Scientist: The binder covers a largely hydrophobic patch of strands on a UEV domain-containing protein, along with neighbouring loops and the start of a helix.

The target sequence is: MYKDLKPVMDTYVFNDGSFRDLMSLRGTVPVNYRGNVYNIPVCLWLMDTYPYNPPICFVKPTSAMMIKSGKHIDANGKMYLPYLHEWKHPQSDLYGLIQVMIVVFGEEPPVFSRPTTPRILLTPEHPSQESVLQRQKLQLEIEVLQRQKQVLEIQEQYYSIKLRRLLGDDA

The starting minibinder, 65 residues long, is: PSPEEVEAEIERFLSLNLRERERLLRAMFRRNMRMFVKVWERFERMGGSERDLRLILRVVLMPNR

Folding the sequences together gives this model.
């Protein structure tokens, strides 16, 4: 049972700017990734029509992590899972959704740790030399971030293949 | 819902056996979700049992029984 989730009433703002007070489930979902448990922070908004219609689900990163957008999660942390698209009362519920979420996020983590690479935030005293040095330093930062992205992409590909084997998709 | 109404629901809840507690929570979840959350919040603050807190969460996760 996911005891780190708790119900909270809060105001949800829809894309058209309208408001409703809705119940949300907030907290963490324990995801097993390479044999280690990671607590993924989430916020699951229940519509007034739950369980007939699916919740609207977000990953809520802490300051120590960043959203890893992709097929199942956008840059704002909103989840796009087949279980949500295929939601069918009474078979679908939050318990089933969380099981799918655990599998998908174990394969494709929705967050990654903030890079520990030192930030290059130098502001030299000379403006013209600062312009050249700033461009060089930004280029170096870009290269470091690109390499970090490549490592994360390789890890993601590895776990996608492993999850498919476990679920029998490639059997 | 008023604090008095929430306290009354909690007193009722605590007087029930486990099966009846689940039935009450499922009815409350369907008919008055704001009360459901207020009961959770008050119960958590008063140091309610872990079993009861898990039961409340089970209702949200599996409302179709």
């Amino acid at each position: 049972m996911y005891k780190d989730l708790k119900p909270v009433m809060d105001t949800y703002v829809f894309n058209d700017g309208s408001f409703r007070d809705l119940m949300s489930l907030r907290g963490t979902v324990p995801v097993n990734y390479r044999g280690n448990v990671y607590n993924i922070p989430v916020c699951l908004w229940l519509m007034d029509t739950y369980p007939y219609n699916p919740p609207i689900c977000f990953v809520k990163p802490t300051s120590a992590m960043m959203i890893k957008s992709g097929k199942h999660i956008d840059a704002n942390g909103k989840m796009y899972l087949p279980y949500l698209h295929e939601w069918k009362h009474p078979q679908s519920d939050l318990y089933g959704l969380i099981q799918v979420m655990i599998v998908v996020f174990g394969e494709e983590p929705p967050v990654f740790s903030r890079p520990t690479t030192p930030r290059i935030l130098l502001t030299p005293e000379h403006p013209s030399q600062e312009s050249v040095l700033q461009r060089q330093k930004l280029q170096l930062e870009i290269e470091v971030l690109q390499r970090q992205k490549q490592v994360l992409e390789i890890q993601e590909q590895y776990y996608s293949i492993k999850l498919r084997r476990l679920l029998g998709d490639d059997a | 819902p008023s604090p008095e109404e929430v306290e009354a629901e909690i007193e009722r809840f605590l007087s029930l056996n486990l099966r009846e507690r689940e039935r009450l929570l499922r009815a409350m979840f369907r008919r008055n979700m704001r009360m459901f959350v207020k009961v959770w919040e008050r119960f958590e603050r008063m140091g309610g049992s872990e079993r009861d807190l898990r039961l409340i969460l089970r209702v949200v996760l599996m409302p179709n029984r």

Colleague: Every structure here is computed, and every binding outcome is inferred from those structures rather than measured. We compare each mutant with the current lead, initially the starting design. Changes are always in the binder.

Scientist: E11, in helix 1, has no lasting contact with the target. Could E11Q weaken the interaction?

Colleague: Unlikely; it is predicted to stay similar. Q11 makes no lasting contact either, so this charge probably matters little. We keep the starting design.

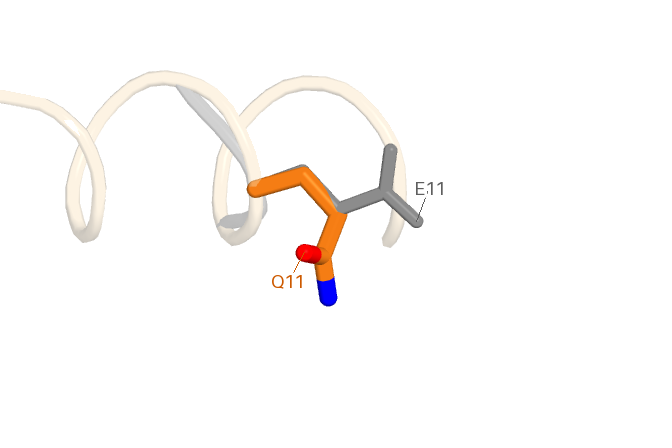
E11Q, with the old side chain gray and the new one orange; target residues, blue in other close-ups, are too distant to appear. In every panel, a dashed line is a polar contact in that particular model; the text counts only contacts that most of the models share.

Scientist: V60, in helix 4, touches target M23 and L25 and makes a backbone hydrogen bond to target Y50. P63, in the following loop, rests against target Y50 and P51. Is V60H with P63I bad news for binding?

Colleague: Yes, predicted binding suffers badly, and no reliable bound arrangement emerges. Polar histidine may suit the hydrophobic patch poorly, or the loop may need proline's rigidity. The pair doesn't separate these explanations.

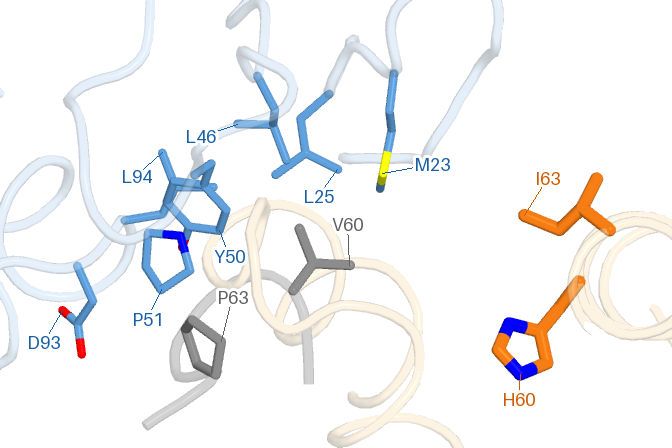
V60H and P63I, shown with target M23, L25, Y50 and P51.

Scientist: E44, in helix 3, forms a salt bridge with target K6. Is the E44F mutant going to bind worse?

Colleague: Yes, it is predicted to bind worse. F44 lies against that lysine but cannot pair with its charge, which probably explains the decline. Binder V37 also loses target P7 and V8, and binder F29 loses target L46.

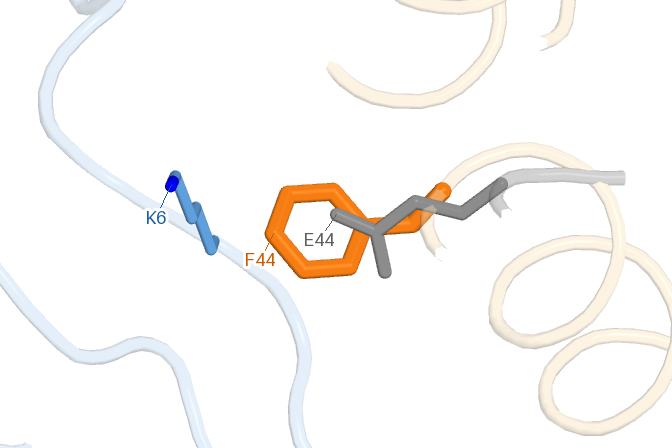
E44F beside target K6.

Scientist: L61, in helix 4, touches target L94 and hydrogen-bonds, backbone to backbone, with target L94 and Y95. Loop residue N64 touches target P90 and hydrogen-bonds to its backbone. Which direction does binding move with L61M and N64F?

Colleague: Downward, in the predictions. M61 keeps the backbone bonds and adds contact with target Y2 and I98. F64 meets target P51 and H89, giving up the bond to P90. That loss may outweigh the added packing, though neither change is isolated.

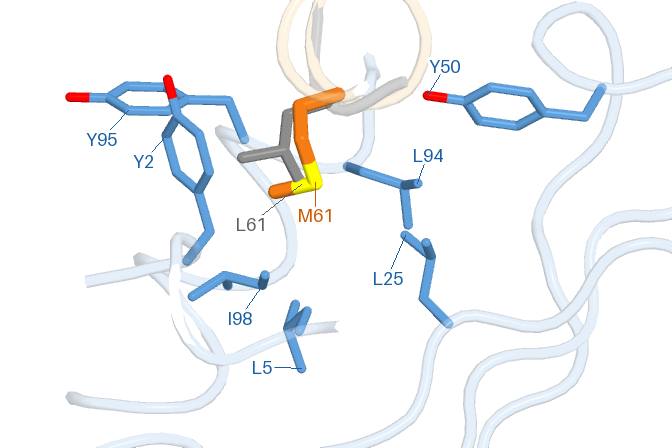
L61M among target Y2, L94, Y95 and I98.

Scientist: Returning to E44 and its salt bridge with target K6, could E44D weaken the interaction?

Colleague: Unlikely; modelled binding stays similar, so E44 remains. Aspartate preserves the salt bridge. Taken with E44F, this suggests that negative charge matters more here than side-chain length.

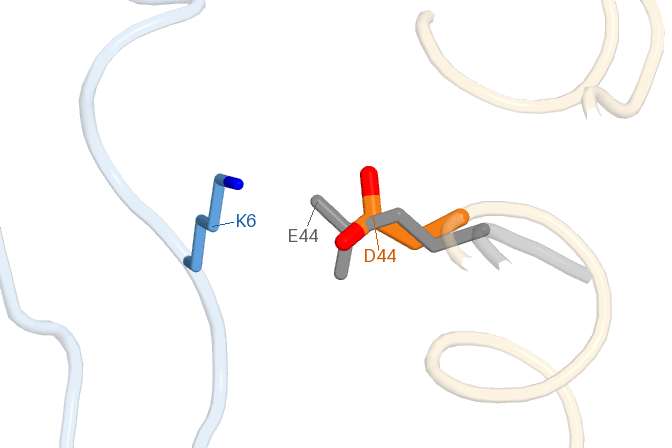
E44D beside target K6.

Scientist: L57, in helix 4, sits against target Y2 and L25. Is L57S bad news for binding?

Colleague: No, the prediction is neutral, and the current lead stands. S57 only grazes target M1. Meanwhile, binder W40 trades target K6 for M23 and L25, which may compensate for the missing leucine.

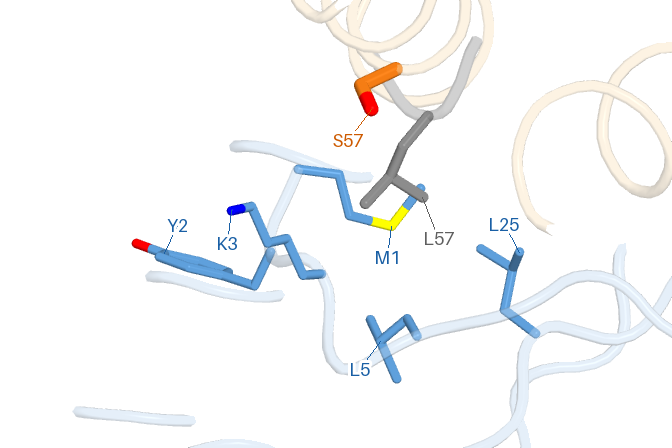
L57S with target M1, Y2 and L25.

Scientist: F29, in helix 2, touches target M23, L46 and Y50, while L61 bonds to the backbone of target L94 and Y95. Is a mutant with F29M and L61V going to bind worse?

Colleague: No, about equally by prediction, so neither change is kept. M29 retains only target Y50. V61 keeps the backbone bonds and touches target Y2, L94 and Y95. The salt bridge from binder E50 to target K3 disappears. Both replacements are hydrophobic and may simply be tolerated, or their effects may cancel.

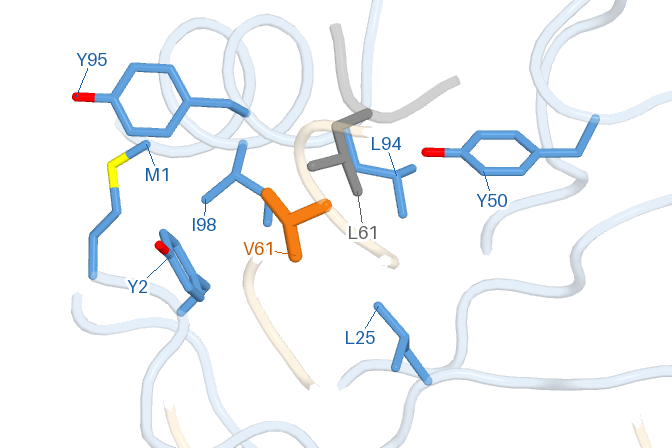
L61V among target Y2, L94 and Y95.

Scientist: Take L61 again, bonded to target L94 and Y95, and N64, bonded to target P90. Which direction does binding move with L61I and N64I?

Colleague: Predicted binding moves downward. I61 touches target Y2, L94 and Y95 but loses the backbone bond to Y95. I64 touches target H89 and has no bond to P90. Either missing hydrogen bond could contribute.

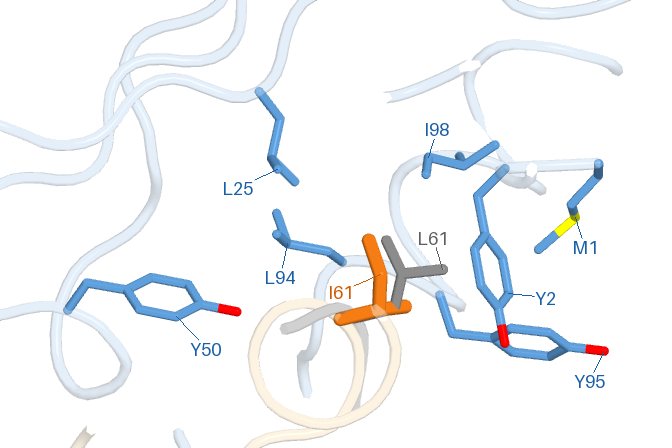
L61I among target Y2, L94 and Y95.

Scientist: Could N64L alone weaken the interaction, given the asparagine's hydrogen bond to target P90?

Colleague: Yes, it is predicted to weaken it greatly. L64 touches target H89 and P90, but a hydrocarbon side chain cannot donate a hydrogen bond. Every mutant with a hydrophobic residue here loses that bond and fares worse, suggesting that the amide matters. The contacts don't explain why this one falls further than the paired changes.

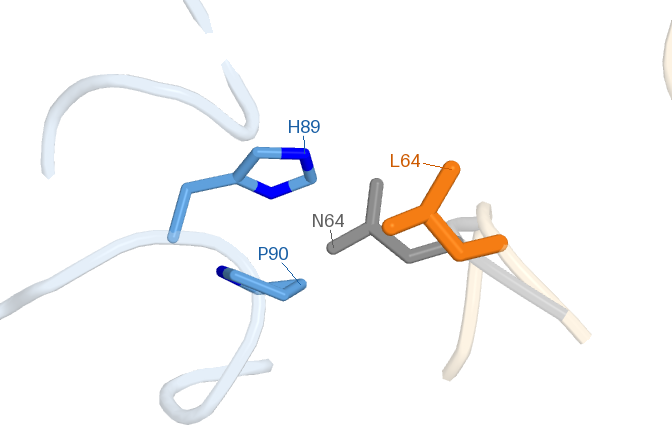
N64L beside target H89 and P90.

Scientist: Next to L61 and its backbone bonds, loop residue M62 leans on target Y95. Is L61F with M62F bad news for binding?

Colleague: Yes, computed binding suffers. F61 touches target Y2, L5, L94 and Y95, and F62 touches target M1, D93 and Y95, but the backbone bonds are gone. Together, the rings may hold the main chains out of alignment.

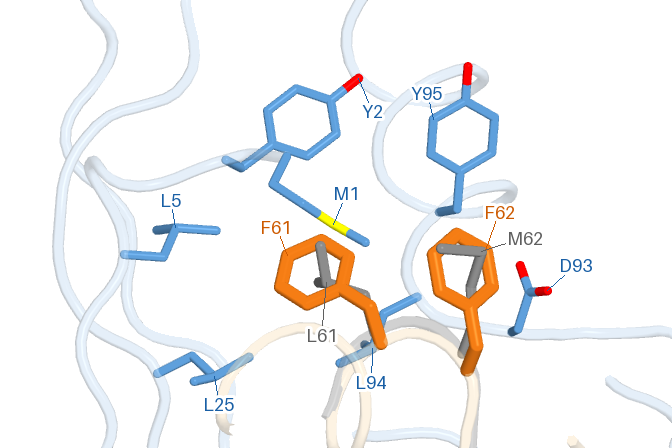
L61F and M62F with target M1, Y2, L5, D93, L94 and Y95.

Scientist: E41, in helix 3, has no persistent target contact. Is the E41Q mutant going to bind worse?

Colleague: No, it is predicted to bind better, and it becomes the current lead. Q41 hydrogen-bonds to the backbone of target P7. Glutamine's amide can donate to a backbone carbonyl, whereas charged glutamate cannot. Binder W40 also trades target K6 for M23 and L25, but it does that with L57S without a gain, so the new bond is the likelier cause.

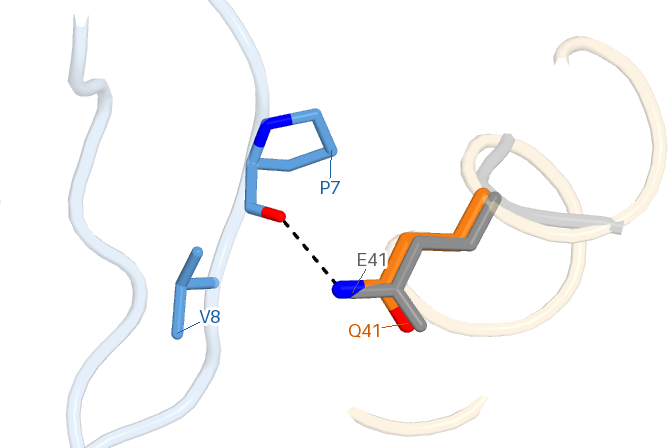
E41Q beside target P7 and V8.

Scientist: In this lead, F29 rests on target L46 and Y50. Which direction does binding move with F29E?

Colleague: Sharply downward in the predictions, with no dependable placement of the binder. Methionine is tolerated here alongside L61V, so the likely problem is putting a charge against a hydrophobic surface, more than losing the ring.

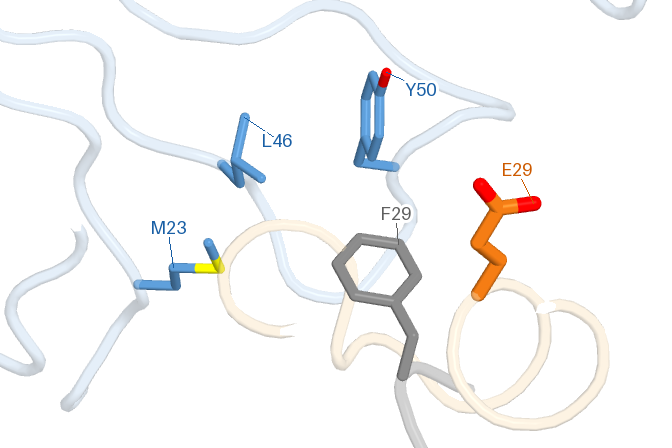
F29E with target M23, L46 and Y50.

Scientist: Neither N32, in a loop, nor K38, in helix 3, consistently touches the target. Could N32S with K38A weaken the interaction?

Colleague: Unlikely; the pair is expected to strengthen it, and both join E41Q in the current lead. Neither new residue makes a lasting contact, but binder F29 and F36 gain target M23, and binder M33 gains target Y50. Alanine may stabilize the helix, or serine may help the loop settle. The effect seems indirect, and neither change can take the credit alone.

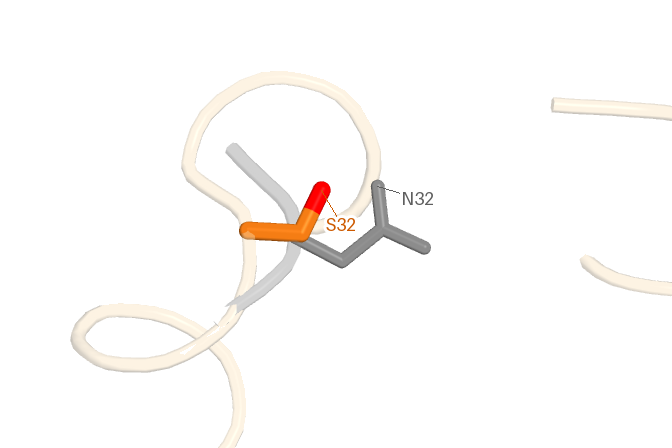
N32S, with no target residue near enough to draw.

Scientist: R34, in helix 3, touches target M9 and forms a salt bridge with target D21. Is R34Y bad news for binding?

Colleague: Yes, modelled binding suffers. Y34 touches both residues, with a hydrogen bond replacing the salt bridge. Further along, binder Q41 loses its bond to target P7, and binder W40 leaves target M23 and L25 for K6. The ring may disturb how the helix sits.

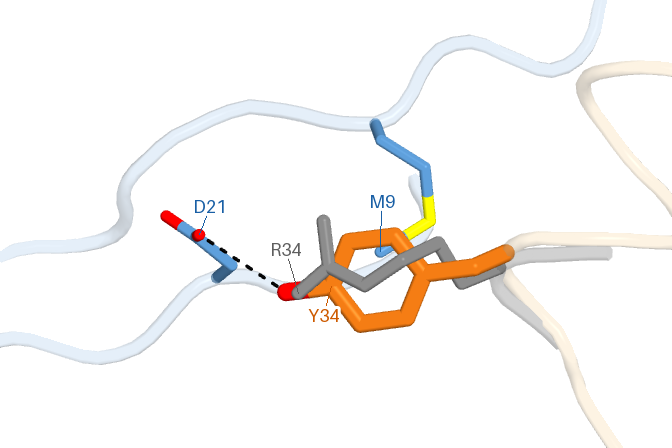
R34Y beside target M9 and D21.

Scientist: V60 now touches target M23 and bonds to target Y50, while L61 touches and bonds to target L94 and Y95. Is a mutant with V60L and L61F going to bind worse?

Colleague: Yes, worse, according to the prediction. L60 touches target M23, L25 and L94 but loses the backbone bond to Y50. F61 keeps its backbone bonds this time and also reaches target L5 and I98. The combined bulk may displace the backbone at position 60.

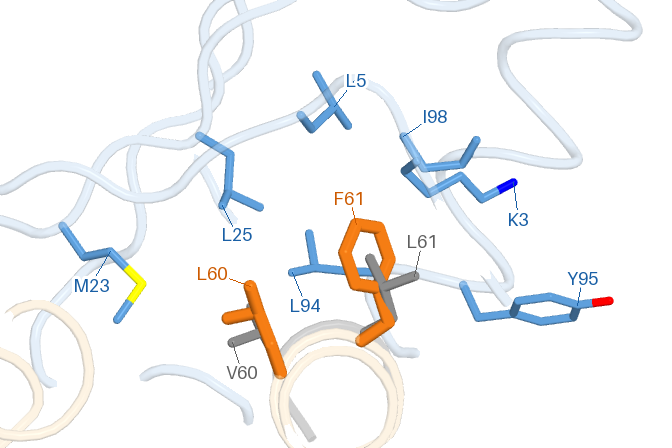
V60L and L61F among target L5, M23, L25, L94, Y95 and I98.

Scientist: Back at R34, with its contacts to target M9 and D21, which direction does binding move with R34K?

Colleague: Nowhere; predicted binding stays about flat, and R34 remains. K34 still touches target M9 but makes no salt bridge. That bridge therefore looks dispensable, and tyrosine's penalty more likely comes from its shape or from removing the positive charge altogether.

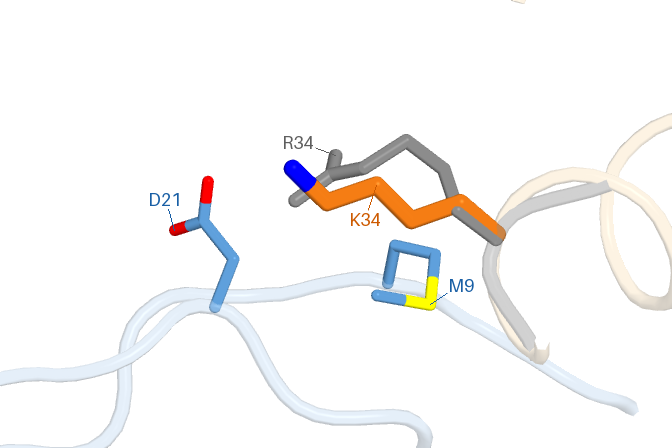
R34K beside target M9 and D21.

Scientist: E50, in helix 4, forms a salt bridge with target K3, and P63 lies against target Y50 and P51. Could E50P with P63G weaken the interaction?

Colleague: Yes, a large weakening is predicted. Neither new residue holds a target contact. Proline may distort the helix, and glycine may loosen the loop. The same salt bridge vanishes without a net cost with F29M and L61V, so its loss is probably not the whole explanation.

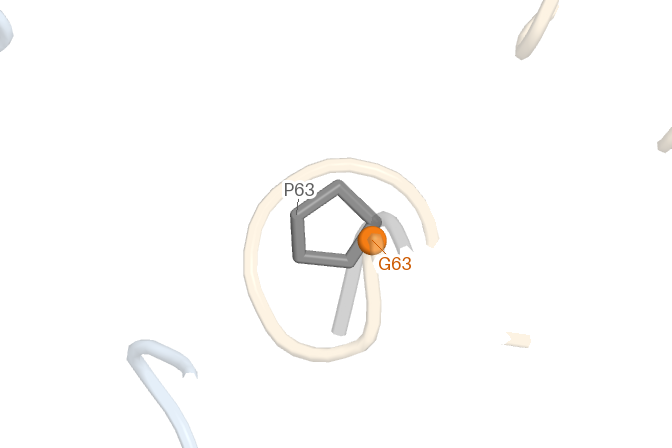
P63G, with no target residue near enough to draw.

Scientist: F36, in helix 3, touches target M23, and L61 sits against target L94 and Y95, bonded to their backbone. Is F36P with L61F bad news for binding?

Colleague: Yes, predicted binding suffers severely, and no trustworthy complex emerges. Proline removes the aromatic ring and lacks the backbone NH that supports a helix, making it a plausible cause. However, the other mutants containing L61F also fare worse, so both changes may contribute.

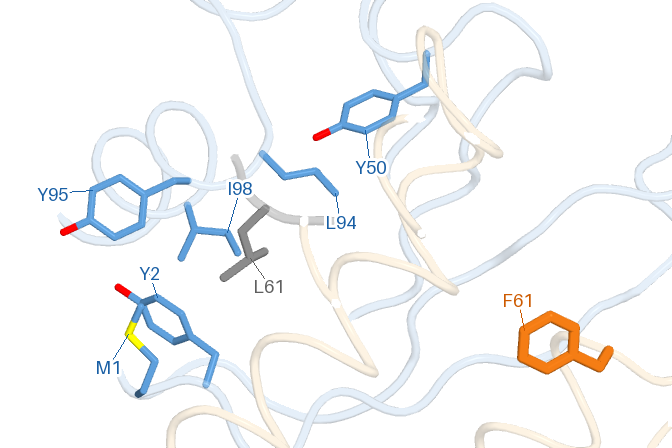
L61F with target Y2, L94, Y95 and I98.

Scientist: Which design comes out best overall?

Colleague: The one carrying N32S, K38A and E41Q. Its interface is modelled with confidence, and it is predicted to bind far better than the start.

Its sequence is: PSPEEVEAEIERFLSLNLRERERLLRAMFRRSMRMFVAVWQRFERMGGSERDLRLILRVVLMPNR

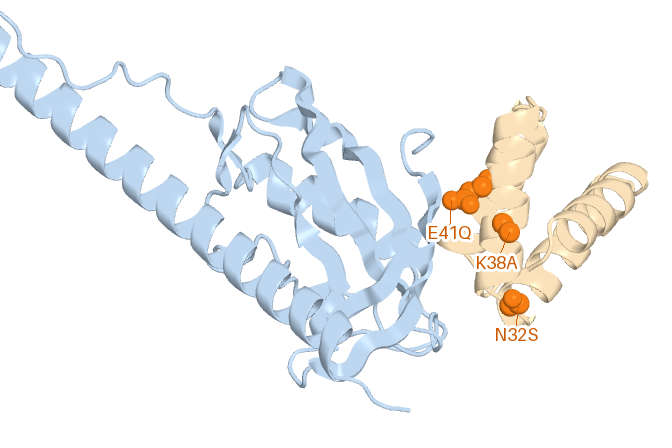
The final complex, with the target pale blue, the binder pale orange, and the side chains changed by N32S, K38A and E41Q as orange spheres.

Scientist: So what does this target want from a binder?

Colleague: The predictions favor a hydrophobic centre surrounded by well-placed hydrogen bonds. Binder F29, M33, F36, V37, W40 and V60 gather around target M23. Beside them, the preferred design has glutamine at 41 and asparagine at 64, bonding to the backbone of target P7 and P90 respectively, and an acidic residue at 44 facing target K6.

They also favor modest aliphatic side chains at binder 60 and 61, preserving backbone bonds to target Y50, L94 and Y95. Proline at 63, serine at 32 and alanine at 38 look useful, although the evidence for all these positions comes from paired changes. Position 34 accepts arginine or lysine, and 57 tolerates serine.

The predictions argue against a negative charge at 29, tyrosine at 34, phenylalanine at 44, hydrophobic residues at 64 and, less certainly, new prolines in helices. They also discourage adding bulk that gains contact at the expense of hydrogen bonds to the target's backbone.